The target is a flavodoxin family protein from Actinomycetota. The site of interest spans a helix face, a neighbouring strand and the loop between them, and mixes charged side chains, hydrophobic patches and exposed backbone. The binder is a nanobody, and both chains are numbered sequentially, without an antibody numbering scheme.

Target sequence: MRAVVIYESLTGNTRKVADLVAAGLTEAGHPTVACPVTMIDYAALHEAELVVVGGWTDGLFFVAQRPGRLGRLKKIPAIAGKRALCYATYALDAGRVLEKLIAVVESKGAVVEGGMTIRRDRLEQGAADLVDRVLANVVSA

Starting nanobody: QVQLQESGGGLVQPGGSLRLSCAASGSVSSILVTGWYRQPPGKQREWVATIIRDGGTDYADSVKGRFAISRDNAKNTVYLQMNDLKPEDTAVYYCNAKMNYYGSWGQGTQVTVSS

Here is the predicted structure of the unmutated complex.
């Protein structure tokens, strides 16, 4: 299976997860590239069966959490019929960021299989968990 | 764990209406996003409508103005009101609930729009 990870990242946390997921899936035999939403690899996206979309949490502690730079994420092209997973990185509380990110990706026509939140002090474990989830539930399904 | 049960499908004439229900049981407080998808005969499953926990909704262009998604939190049920049905709306309709770490699908309900 071919996959692409498209991410928006302010301080590098979401990018680190994207790079680790791409490396983990590639090592497991599923060619995967990671690209920022501002520089999408359209050839990889066209060939991909799975799109992983990563965002970050913006907002005050317990108040007004939202996907950071959501306007950039809304510029993802139509991906009708492709399967998708979402993740959102956060420091203290992700609030409702993951559900808002999922809704944006669904609006592009994807079949979104789910998502997860990843705290910034557990990026490696979160990326490994996401890879395991893809291998167990998306590839095998 | 969340289990989903669709109901309300059937045979209807063009221009008719149906209301689909998606009843959720189990760990329902963990649901972040509920959506409706459909799979037309011989085609890929496609997104139809979404409702998120804060009540925001969105629709595929092909159904905007004809379909409405809603939620009754007391009954843990999400609805899809389908009006002005057309033959191209013929499909198996699935509801899907997304949680942190996993999603759950219903078994599907057949909608057939035929004269």

Every structure and binding effect here is a computed prediction, and nothing has been measured.

At the outset, the binder's CDR1 and CDR2 meet the target's helix around Glu99 and Ile102. Binder residues Tyr37, Thr50 and Lys98 converge on the target's Glu106, while CDR3 runs along the target's strand from Gly115 to Thr117. Each design swaps residues in the best binder so far, which we call the incumbent.

## Design 1: position 53

We begin with R53P, and the predicted effect is strongly negative. In CDR2, Arg53 lies against the target's Arg96, despite their like charges, and makes a backbone hydrogen bond to the target's Glu99. With proline, no reliable complex emerges. Its ring restricts the backbone and removes the amide hydrogen, which may distort the loop.

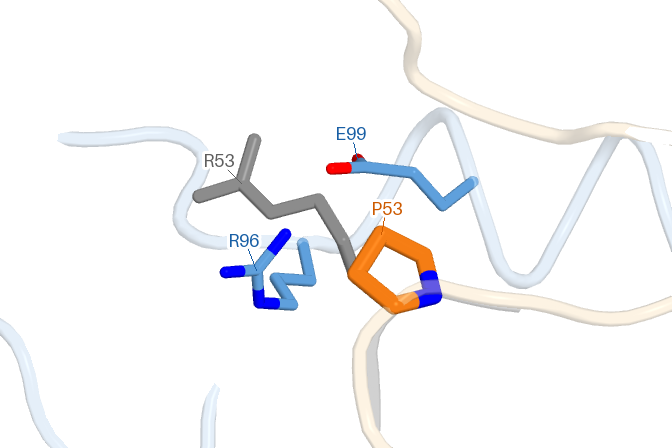
R53P beside target Arg96 and Glu99, with the old side chain gray, the new one orange and target residues blue. These views use one predicted model apiece and draw its polar contacts as dashes; the text counts only contacts that most of the models share.

## Design 2: position 99

M99H brings a large predicted loss. Both methionine and histidine only graze the target's strand, but further along CDR3, Asn100 loses its hydrogen bonds to the target's Thr117, and Tyr101 loses its bond to the target's Arg133. Methionine may help by holding the loop in shape.

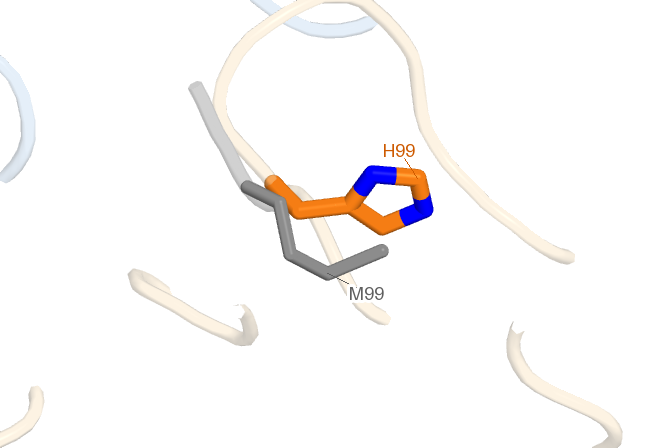
M99H, with no target residue near enough to be drawn.

## Design 3: positions 33, 101 and 102

For V33I+Y101F+Y102H, the predicted loss is large. In the incumbent, Val33 rests on the target's Glu99 and Ile102, Tyr101 pairs its backbone with the target's Gly115, and Tyr102 is peripheral. The swaps look conservative, yet the variant has no dependable binding pose, and we cannot single out a cause.

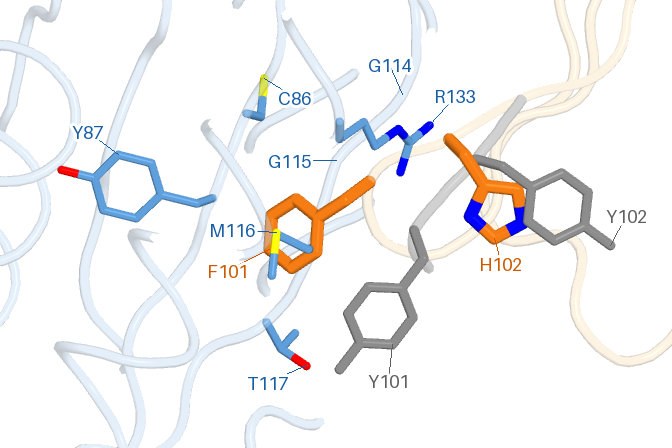
Y101F+Y102H laid onto the incumbent's pose, near target Gly115, Met116 and Arg133.

## Design 4: positions 32, 53 and 101

L32N+R53E+Y101Q has a strongly negative predicted effect. It replaces the binder side chains that meet the target's Leu98, Arg96 and Met116, and the docking becomes uncertain. Glutamate at 53 could complement the target's Arg96, but it might also repel the nearby Glu99. The three swaps cannot be judged separately.

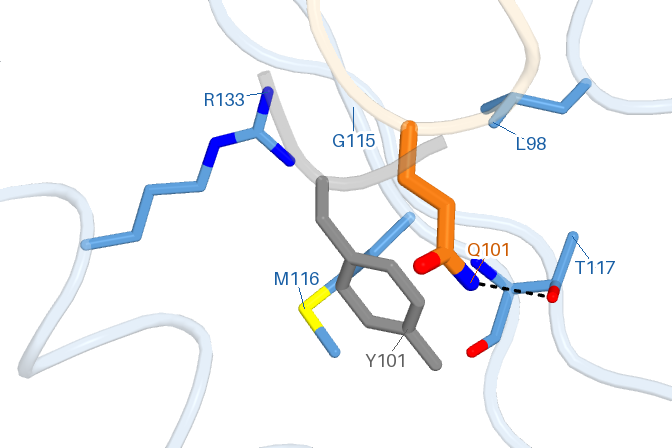
Y101Q near target Leu98, Met116 and Arg133.

## Design 5: positions 32, 50 and 101

With L32N+T50R+Y101E, we get a predicted loss. Arg50 forms a salt bridge with the target's Glu106, where threonine made a hydrogen bond. However, Asn32 touches the target's Glu99 instead of Leu98, and Glu101 lacks tyrosine's contacts with the target's Gly115 and Met116. The binder's Val33 also leaves the target's Ile102. The lost packing and strand pairing may outweigh the new bridge.

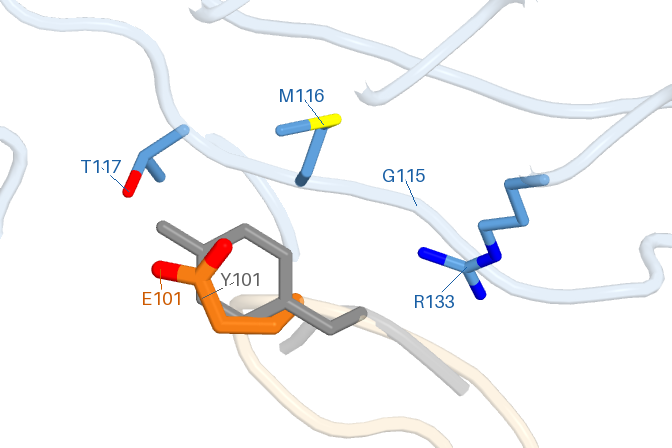
Y101E beside target Gly115, Met116 and Arg133.

## Design 6: positions 33, 100 and 101

V33L+N100D+Y101N yields a predicted gain and becomes the incumbent. Leu33 covers the target's Glu99 and Ile102, as valine did. Asp100 keeps both hydrogen bonds to the target's Thr117 and now nestles against it. Asn101 preserves tyrosine's contacts, so the strand pairing needs no aromatic ring.

Elsewhere, the binder's Lys98 adds a hydrogen bond to the target's Val112 backbone, while Arg53 loses its backbone bond. The overall fit may be snugger, but the credit belongs to the three swaps together.

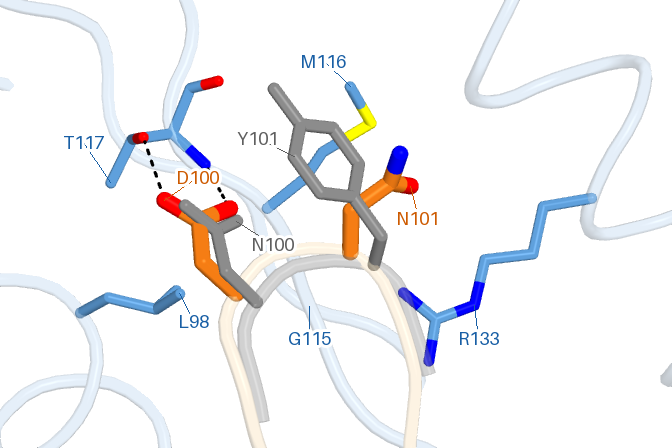
N100D+Y101N along target Gly115, Met116 and Thr117.

## Design 7: position 52

The predicted effect of I52L is positive, and we carry it forward. Isoleucine at this CDR2 position only brushes the target's Ala103, whereas leucine settles against Glu99, Lys100 and Ala103 on that helix. The two are the same size, so leucine's branch, farther from the backbone, probably suits the surface better.

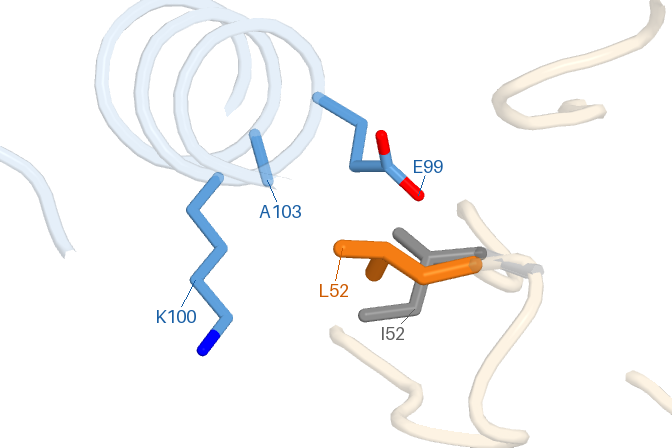
I52L facing target Glu99, Lys100 and Ala103.

## Design 8: position 102

Y102D gives a predicted gain and joins the incumbent. Like tyrosine, aspartate makes only marginal contact with the target's Gly115 and Arg133. Next door, the binder's Asn101 now bonds to that arginine through its side chain instead of its backbone. A negative charge near the arginine plausibly helps, although no salt bridge appears.

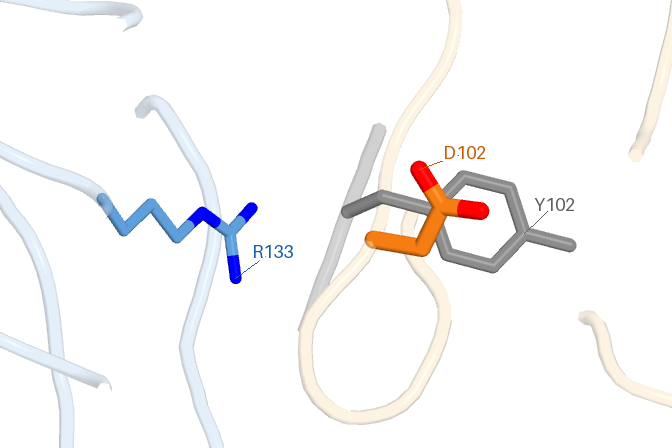
Y102D near target Arg133.

## Design 9: position 103

G103R produces a large predicted loss. This CDR3 glycine sits just within reach of the target's Arg133, and the variant cannot be placed with confidence. Added bulk, charge repulsion or the loss of glycine's backbone freedom could each contribute.

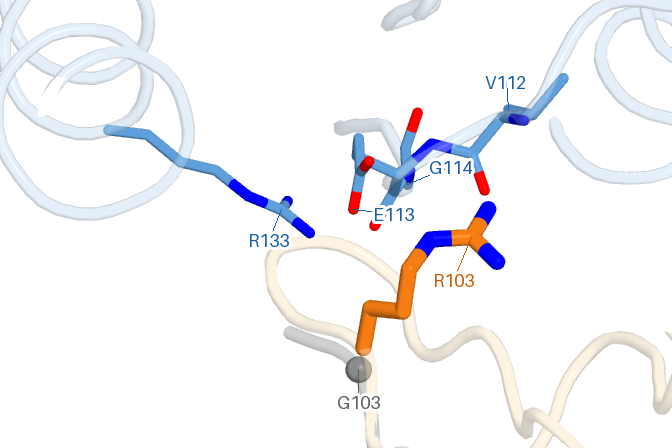
G103R laid onto the incumbent's pose, near target Glu113, Gly114 and Arg133.

## Design 10: positions 52, 101 and 102

Next is L52I+N101Y+D102Y, whose predicted effect is strongly negative. All three positions return to their starting residues, and no convincing pose remains. In the incumbent, Leu52 meets the target's Glu99, and Asn101 bonds to the target's Arg133 with Asp102 nearby. The result agrees with the gains at 52 and 102, but does not isolate position 101.

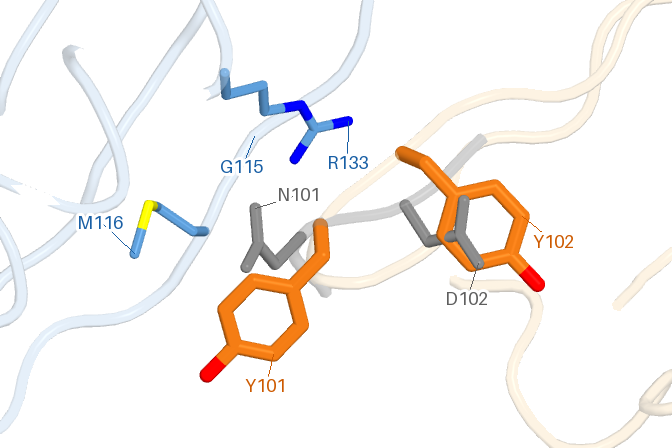
N101Y+D102Y near target Gly115, Met116 and Arg133.

## Design 11: position 102

A large predicted loss follows D102R. The new arginine stays at the fringe of the target's Gly115 and Arg133, so the contacts do not explain it. Repulsion from Arg133 is a reasonable inference, since aspartate here outperforms both neutral tyrosine and positive arginine.

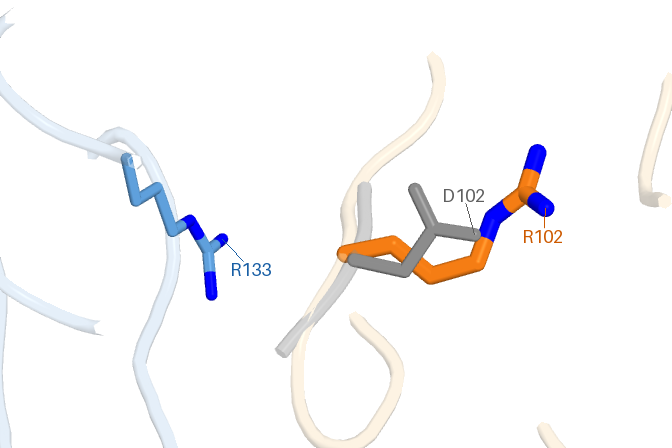
D102R near target Arg133.

## Design 12: position 103

For G103E, the predicted effect is strongly negative. Where glycine skims the target's Arg133, glutamate presses against the target's Glu113, a like charge. The binder's Trp105 also loses contact with the target's Val111. Because both charges fare badly here, glycine's small size or flexibility is probably what matters.

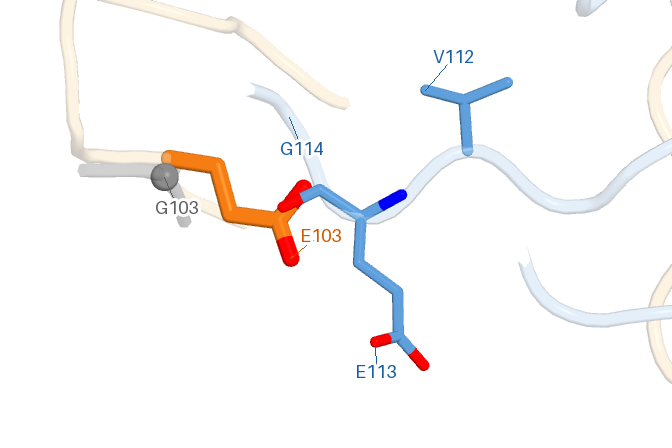
G103E beside target Val112, Glu113 and Gly114.

## Design 13: position 52

L52F results in a predicted loss. The incumbent's leucine now contacts just Glu99 on the target, and phenylalanine reaches Ala103 as well. The binder's Asp54 and Trp105 gain polar contacts, but Leu32 parts from the target's Glu99 and Asn101 loses its bond to the target's Arg133. The larger ring may nudge the whole binder out of position.

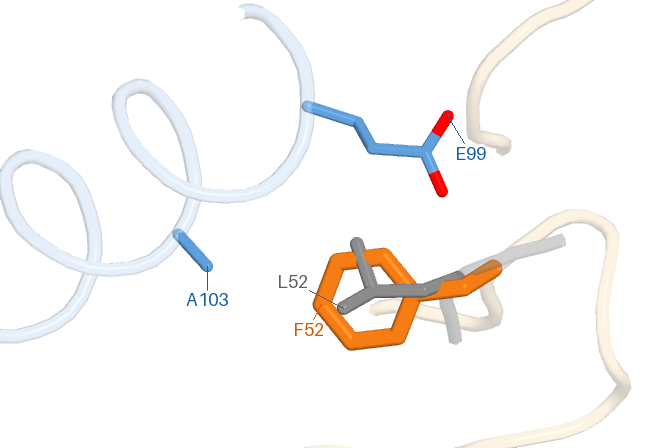
L52F against target Glu99 and Ala103.

## Design 14: position 98

With K98A, the predicted loss is large. The binder's lysine, in CDR3, lies across the target's Ile102, Val112 and Gly114, forms a salt bridge with its Glu106 and hydrogen-bonds to its Val112 backbone. Alanine has neither the reach nor the charge, which likely explains why no trustworthy complex is found.

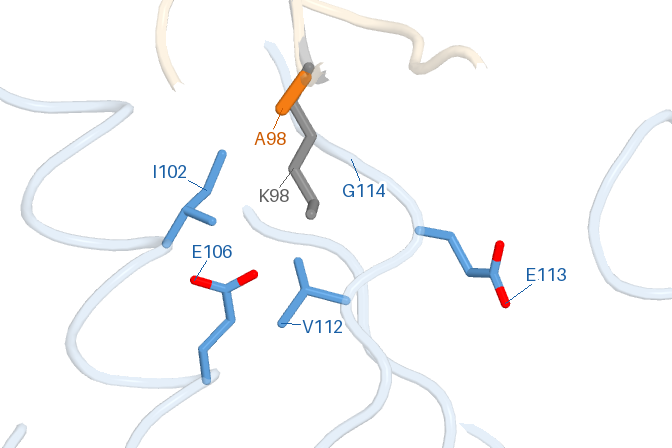
K98A laid onto the incumbent's pose, near target Ile102, Glu106 and Val112.

## Design 15: position 96

N96Y leads to a large predicted loss. At the base of CDR3, asparagine makes only glancing contact with the target's Val112, and with tyrosine the binding mode is unresolved. So slight a contact explains little, though the ring may crowd the interface.

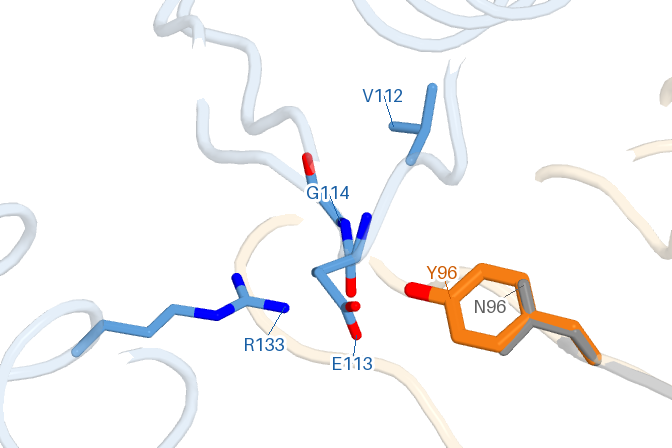
N96Y laid onto the incumbent's pose, near target Val112, Glu113 and Gly114.

## What the predictions favor

The best binder overall is design 8, which carries V33L+I52L+N100D+Y101N+Y102D. It shows a large predicted gain over the start, and its interface is modelled with confidence.

Final nanobody: QVQLQESGGGLVQPGGSLRLSCAASGSVSSILLTGWYRQPPGKQREWVATILRDGGTDYADSVKGRFAISRDNAKNTVYLQMNDLKPEDTAVYYCNAKMDNDGSWGQGTQVTVSS

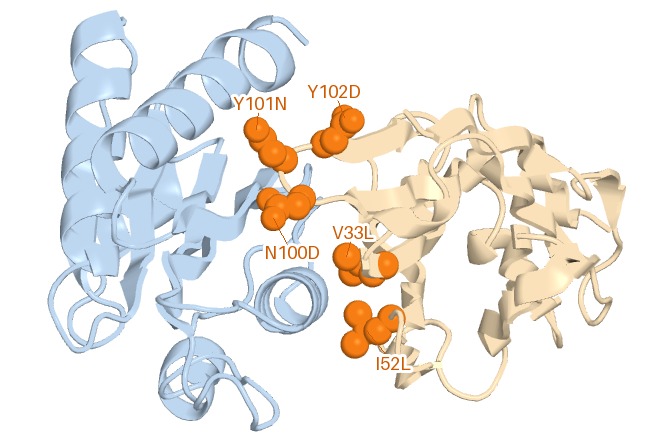
The final complex, with the target pale blue, the binder pale orange and side chains that differ from the start as orange spheres.

At the centre, the predictions favor a long, positive side chain, the binder's Lys98, to cover the target's Ile102 and pair with its Glu106. The binder's Tyr37 and Thr50 hydrogen-bond to that same glutamate, while Trp47 and Trp105 supply aromatic packing, although none of these four is tested alone.

Along the target's helix, the favored binder presents leucines at 32, 33 and 52, with Arg53 bridging to the target's Glu99. The evidence is clearest at 52, where leucine is preferred to both isoleucine and phenylalanine.

Along the target's strand, it presents short polar side chains: Asp100 bonds to the target's Thr117, and Asn101 to the target's Gly115 and Arg133. A negative charge at binder position 102 is favored near that arginine.

The predictions argue against proline at binder position 53, tyrosine at 96, alanine at 98, histidine at 99 and a positive charge at 102. They also favor keeping the binder's Gly103 over a long side chain of either charge, even though it hardly meets the target.